# Mutating a minibinder against a Longimonas prolyl isomerase

The target was a peptidyl-prolyl cis-trans isomerase from Longimonas. Its binding site combined a pocket lined with aromatic and aliphatic side chains and a stretch of exposed strands and loops rich in glutamine.

Target sequence: MAEAKKGDTVHIHYTGRLQDGTVFDSSREREPISFELGAQKVIPGFEKLVEGMEPGDTKTGTITPEDGYGERRDDMVMDVDRESLPDEIDPEVGQQLQMHTQQGQAVPVQIAKVEDDHITVDANHPLAGRTLEFDVEVIEVESGDGEADEGGSNIITP

The starting binder, 86 residues long, laid its N-terminal loop along a target strand, rested its first helix nearby and set its third helix against the pocket.

Starting sequence: SFYYELPNGYITPMPKPKSLAELFKNIIEENRKDSKQMIEQAKDPELRKDLKELLEIIESGRGGVLTIYLHEKLMERFMEDVRRNQ

All structures and binding outcomes here were computed, not measured. Each mutant was built on and compared with the current lead, the best design up to that point. Residues belong to the binder unless marked as the target's.

## 1. Leu23Lys/Tyr69Ser/Glu72Leu/Phe78His

Tyr69 covered target Lys41, Val42, Ile43 and Pro44, while Leu23 met target Gln96 and Pro126. Glu72 grazed target His125, and Phe78 touched target Gln105.

The mutant was expected to reduce affinity. Ser69 reached only the target's Tyr69, and Lys23 traded target Pro126 for a hydrogen bond to target Gln110. Lost hydrophobic coverage was a plausible cause, though no mutation was isolated.

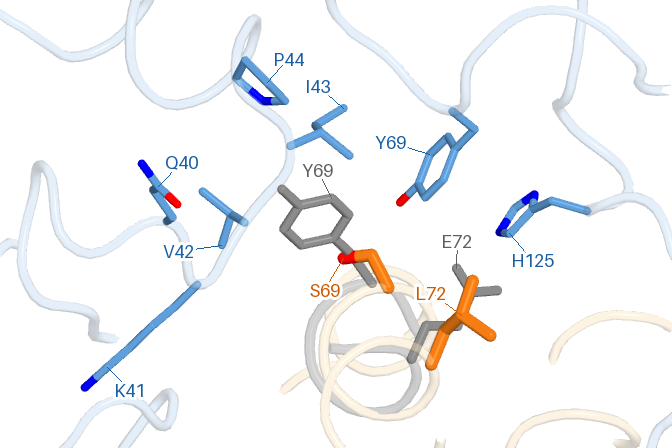
Tyr69Ser/Glu72Leu near target Lys41 to Pro44 and His125, with old side chains gray, new ones orange and target residues blue. Dashes in these pictures mark polar contacts in a single prediction; only those that persist from model to model count as bonds in the text.

## 2. Tyr4Ala

Tyr4, in the N-terminal loop, leaned on target Val107. Predicted affinity held steady with alanine. Ala4 made no lasting contact, but Phe2 and Tyr3 found new ones, perhaps compensating.

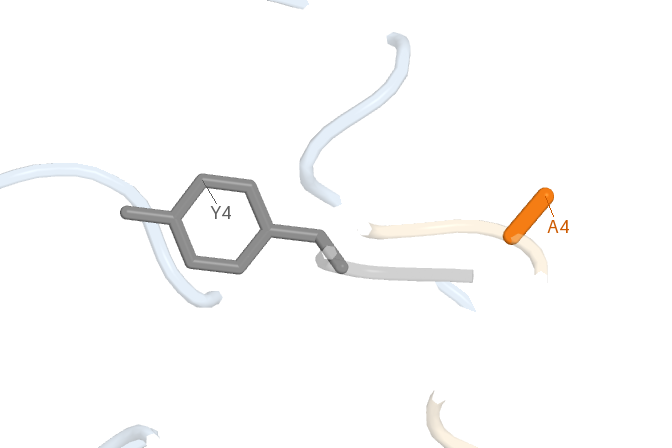
Tyr4Ala, with the old binder overlaid on the new pose and no target residue close enough to draw.

## 3. Phe78Gln

Phe78, in the third helix, rested against target Gln105. Glutamine left expected affinity about the same. It kept no stable contact, suggesting that the ring had contributed little.

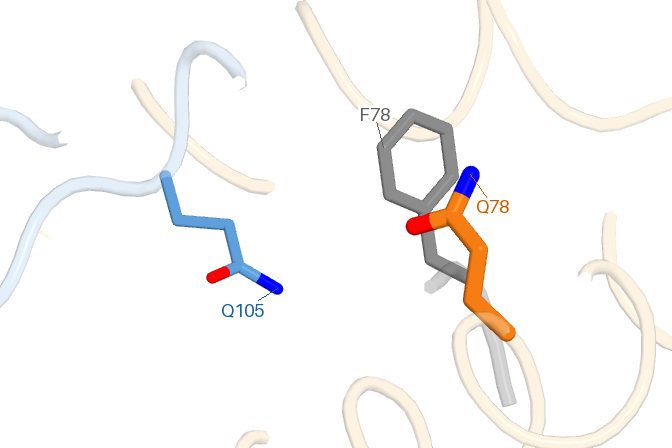
Phe78Gln beside target Gln105.

## 4. Leu6Gln

The loop's Leu6 lay against target Met99. A polar replacement brought no clear change in predicted affinity. That contact disappeared, possibly offset by Tyr4 meeting target Met78 and Arg62 hydrogen bonding to target Ser34.

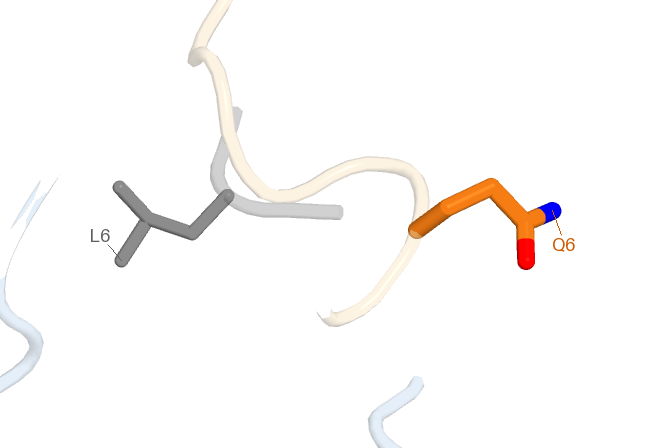
Leu6Gln, with the old binder overlaid on the new pose and no target residue within drawing range.

## 5. Pro13His

Pro13, further along the loop, touched target Ile89. The swap was predicted to be neutral. Histidine kept that contact, so proline's rigid ring appeared dispensable.

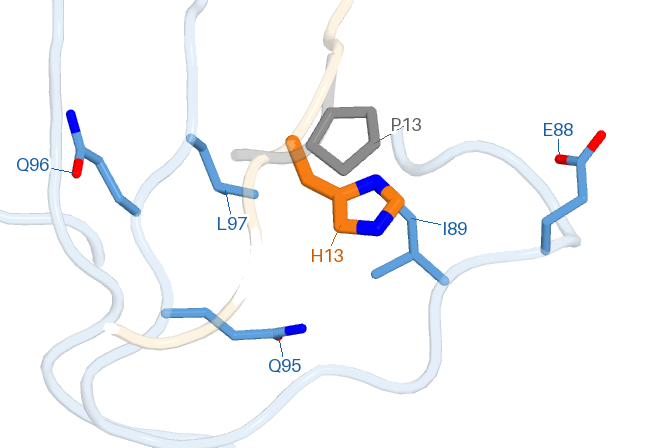
Pro13His near target Glu88, Ile89 and Leu97.

## 6. Phe78Val

A small, branched side chain replaced the ring lying on target Gln105. Modelled affinity was essentially unchanged. Valine lost the contact, which again looked unimportant.

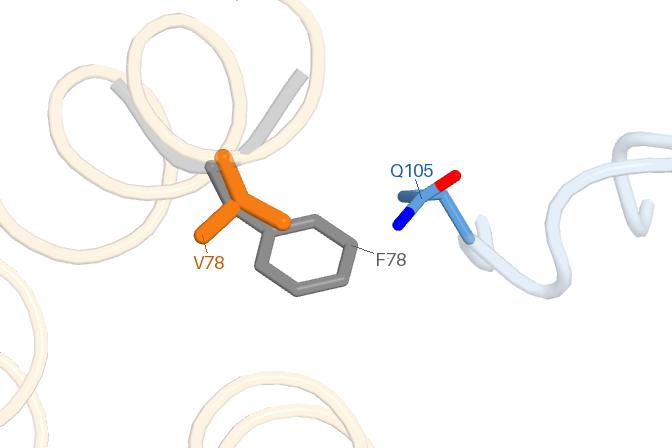
Phe78Val beside target Gln105.

## 7. Glu5Ser/Met14Ile/Glu30Asn/Lys73Phe

The loop's Met14 nestled among target Gln96, Leu97, Gln98 and Pro108, and Glu30 hydrogen bonded to target Gln98. Glu5 brushed target Met78, while Lys73 had no regular partner.

The result was a predicted loss. Ile14 no longer reached target Leu97 or Pro108, although Asn30 gained contacts with target Ala106 and Pro108. Branched isoleucine may have fitted less well than flexible methionine, but the other mutations could have contributed.

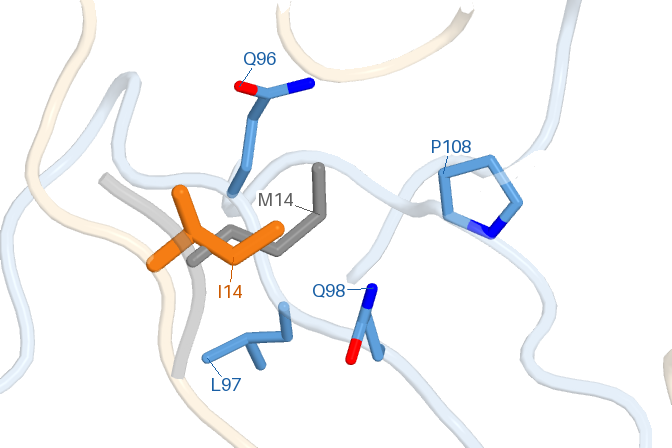
Met14Ile among target Gln96, Leu97, Gln98 and Pro108.

## 8. Phe78Ser

Serine removed most of the side chain facing target Gln105. Predicted affinity stayed level, and the starting design remained the current lead. Like glutamine and valine, serine shed the contact at no evident cost.

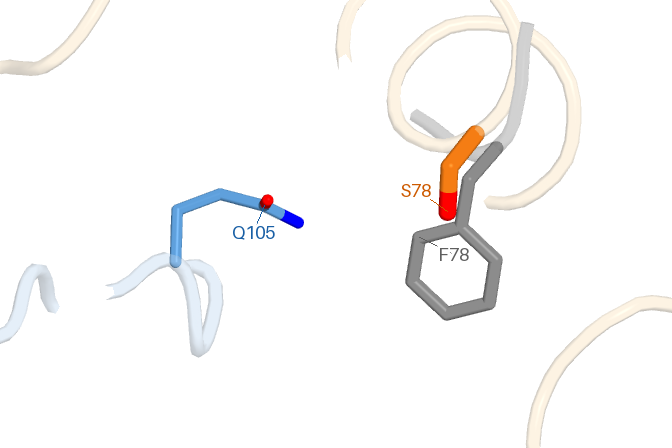
Phe78Ser beside target Gln105.

## 9. Phe24Leu

In the first helix, Phe24 contacted the target's own Phe24, His125, Pro126 and Leu127.

Leucine was expected to enhance affinity, and this mutant became the current lead. Leu24 kept all those partners except target His125, while Ala21 gained target Phe24. A smaller side chain may have let the helix settle differently, but the contacts offered no clear explanation.

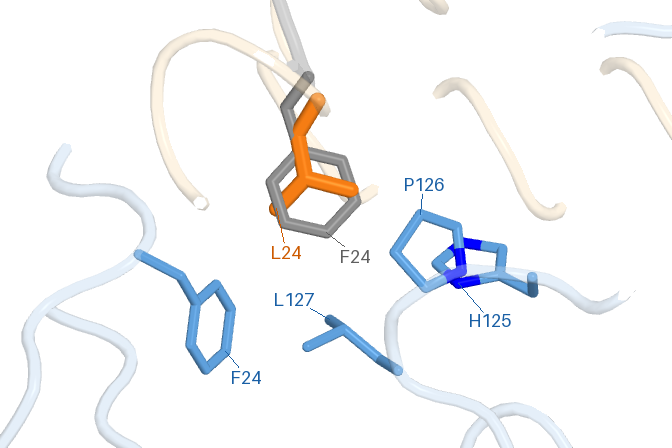
Phe24Leu against target Phe24, His125, Pro126 and Leu127.

## 10. Glu5Asp/Glu30Ile/Asp34Asn/Gln41Met

Along the first helix, Glu30 hydrogen bonded to target Gln98, Asp34 skimmed target Gly104, Gln105 and Ala106, and Gln41 grazed target Gln103. Glu5 had no stable contact.

A predicted gain carried all four mutations into the current lead. Ile30 lay against target Gln98, Ala106 and Pro108, Asn34 hydrogen bonded to the backbone of target Ala106, and Met41 settled on target Gln103. Replacing two helix acids with a nonpolar group and a hydrogen bond donor probably suited this uncharged surface, though individual contributions were unresolved.

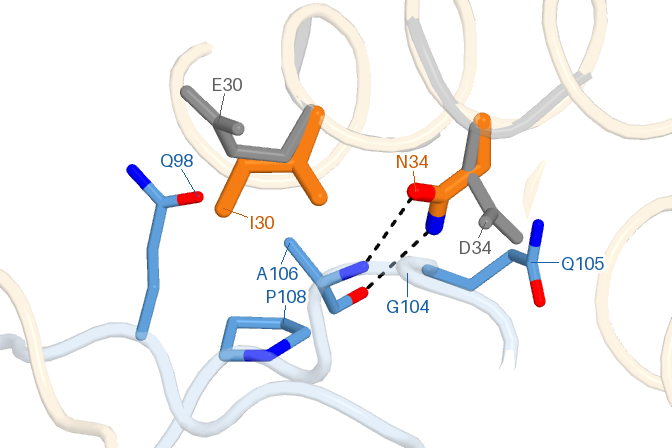
Glu30Ile/Asp34Asn near target Gln98, Gln105, Ala106 and Pro108.

## 11. Leu24Phe

Leu24 now touched target Phe24 and Pro126. Restoring phenylalanine made little difference to predicted affinity, so the current lead kept leucine. The ring regained target His125 and Leu127, and the tie suggested that leucine's earlier advantage depended on its surroundings.

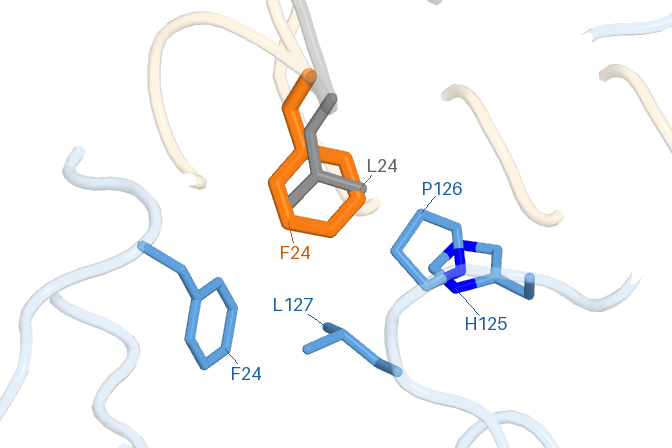
Leu24Phe against target Phe24, His125, Pro126 and Leu127.

## 12. Pro7Ile/Pro17Ala/Leu24Phe/Leu66Phe

Leu66, in the third helix, occupied the pocket formed by target Tyr14, Ile33, Val42 and Phe46. Pro7 touched target Thr101, Pro17 target Gln96, and Leu24 target Phe24 and Pro126.

This combination was expected to enhance affinity and became the current lead. Phe66 additionally reached target Ile43 and Phe134. Ile7 and Asp5 formed backbone hydrogen bonds with target His100 and Gln102, respectively, while Tyr10 and Met14 lost theirs. A fuller pocket may have helped, as may the backbone NH that isoleucine has and proline lacks.

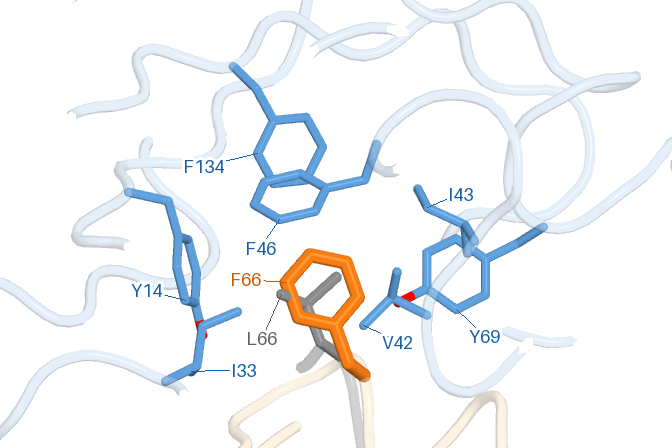
Leu66Phe among target Tyr14, Ile33, Val42, Ile43, Phe46 and Phe134.

## 13. Leu6Phe/Pro13Tyr/Ile30Glu/Asn34Ser

Leu6 sat among target Met78, Met99, Thr101 and Val107, and Pro13 met target Ile89. Ile30 and Asn34 both engaged target Ala106.

Together the mutations produced a predicted loss. Glu30 shifted to target Gln98, Ser34 lost contact, and the backbone bonds from Asp5 and Ile7 vanished. Both helix and loop may have been unsettled.

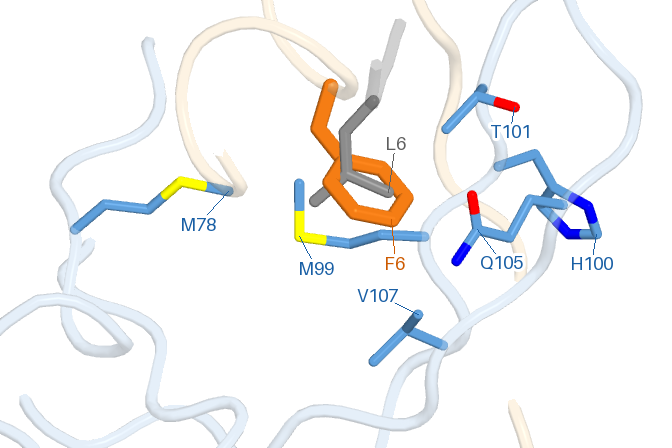
Leu6Phe near target Met78, Met99, Thr101 and Val107.

## 14. Ser1Tyr/Pro13Gly/Ile30Tyr/Phe66Met

Phe66 filled the pocket, Pro13 touched target Ile89, and Ile30 touched target Ala106. Ser1 only brushed target Arg73 and Asp75.

These changes were expected to reduce affinity. Met66 missed target Tyr14 and Ile33, Gly13 made only glancing contacts, and Tyr30 moved to target Gln98. An emptier pocket and a floppier loop were both plausible causes.

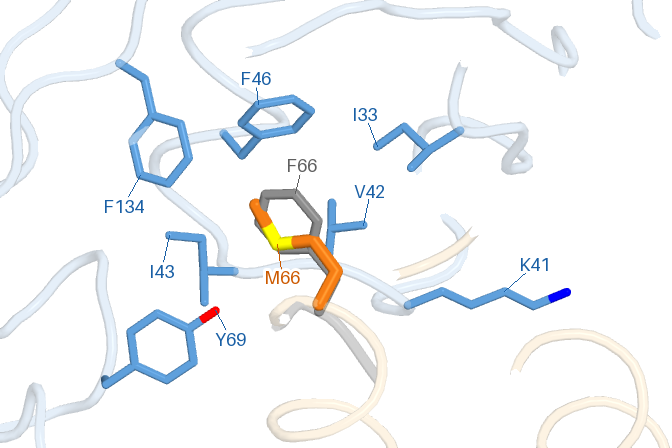
Phe66Met among target Ile33, Val42, Ile43, Phe46 and Phe134.

## 15. Pro13His/Leu20Met/Asn34His/Phe66Val

Alongside the pocket residue Phe66, this mutant altered Pro13 on target Ile89, Leu20 on target Leu18 and Phe24, and Asn34, bonded to target Ala106.

The predicted loss was large. Val66 reached only target Tyr14 and Val42, His34 bonded to target Gly104 instead, and Asp5 and Ile7 lost their backbone pairing. Valine was probably too small for the pocket, though it was not tested alone.

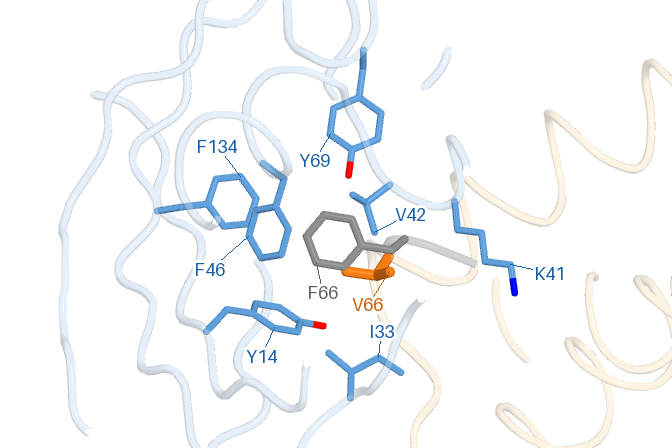
Phe66Val among target Tyr14, Ile33, Val42, Phe46 and Phe134.

## 16. Asp5Glu/Leu20Met/Tyr69Arg/Phe78Lys

Tyr69 spanned the pocket's rim from target Lys41 to Pro44. Asp5 paired with target Gln102, Leu20 met target Leu18 and Phe24, and Phe78 met target Gln103 and Gln105.

A loss of affinity was predicted. Arg69 retained only the target's Tyr69, and the loop's backbone pairing shifted. As in the first mutant, uncovering the rim was a likely contributor, and a positive charge may also sit poorly near target Lys41.

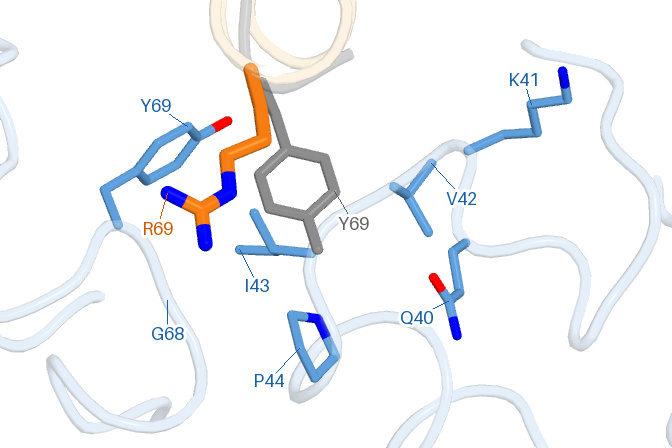
Tyr69Arg near target Lys41, Val42, Ile43, Pro44 and Tyr69.

## 17. Asp5Glu/Pro13Val/Ile68Thr/Phe78Tyr

Asp5 bonded to target Gln102, Pro13 touched target Ile89, Ile68 grazed target His125, and Phe78 lay on target Gln103 and Gln105.

Expected affinity was comparable, so the current lead stayed. Val13 and Tyr78 preserved their predecessors' packing. Thr68 hydrogen bonded to target His125, perhaps balancing the bond lost at position 5.

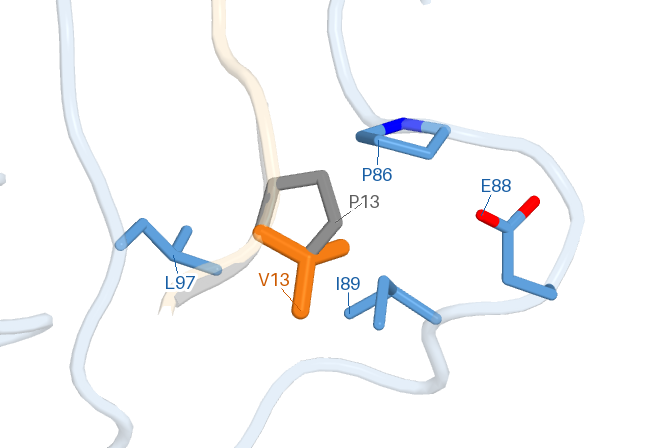
Pro13Val near target Pro86, Glu88, Ile89 and Leu97.

## 18. Ile68Gly/Met75Ala/Phe78Ile/Met79Glu

In the third helix, Ile68 skimmed target His125, while Met75, Phe78 and Met79 together covered target Thr101, Gln103 and Gln105.

The set was expected to reduce affinity. None of the new residues held a contact, and Val82 lost target Gln103. Stripping the whole patch may have cost more than changing position 78 alone, and glycine could also have weakened the helix.

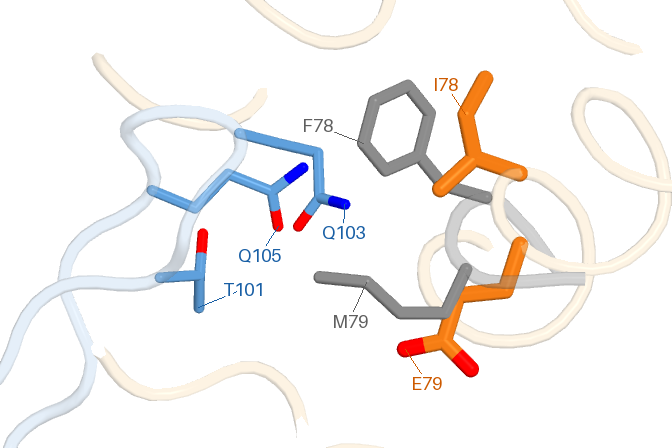
Phe78Ile/Met79Glu near target Thr101, Gln103 and Gln105.

## The final design

Mutant 12 was the best overall, with a large predicted gain over the start. It carried Glu5Asp/Pro7Ile/Pro17Ala/Glu30Ile/Asp34Asn/Gln41Met/Leu66Phe, with position 24 back at phenylalanine.

Final sequence: SFYYDLINGYITPMPKAKSLAELFKNIIEINRKNSKQMIEMAKDPELRKDLKELLEIIESGRGGVFTIYLHEKLMERFMEDVRRNQ

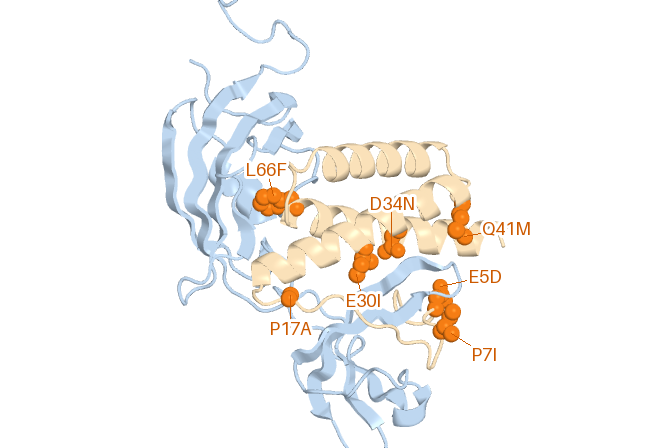
The final complex, with the target pale blue, the binder pale orange and side chains that differ from the start as orange spheres.

## What this target wants from a binder

The predictions favored aromatic residues at the pocket, with Phe66 inside and Tyr69 across the rim. Along the first helix, they favored leucine or phenylalanine at 24 and an uncharged face toward target Gln103 to Pro108: nonpolar Ile30 and Met41, with Asn34 bonding to the target backbone. In the loop, the preferred design paired the backbones of Asp5 and Ile7 with the target and kept flexible Met14. Positions 4, 6, 13 and 78 tolerated single substitutions in the starting design.

Most of these preferences were inferred from combined mutations. With that caveat, the predictions argued against smaller, nonaromatic residues at 66, serine or arginine at 69, isoleucine at 14, giving up the Ile30 and Asn34 pair, and removing the contacts at 75, 78 and 79 all at once.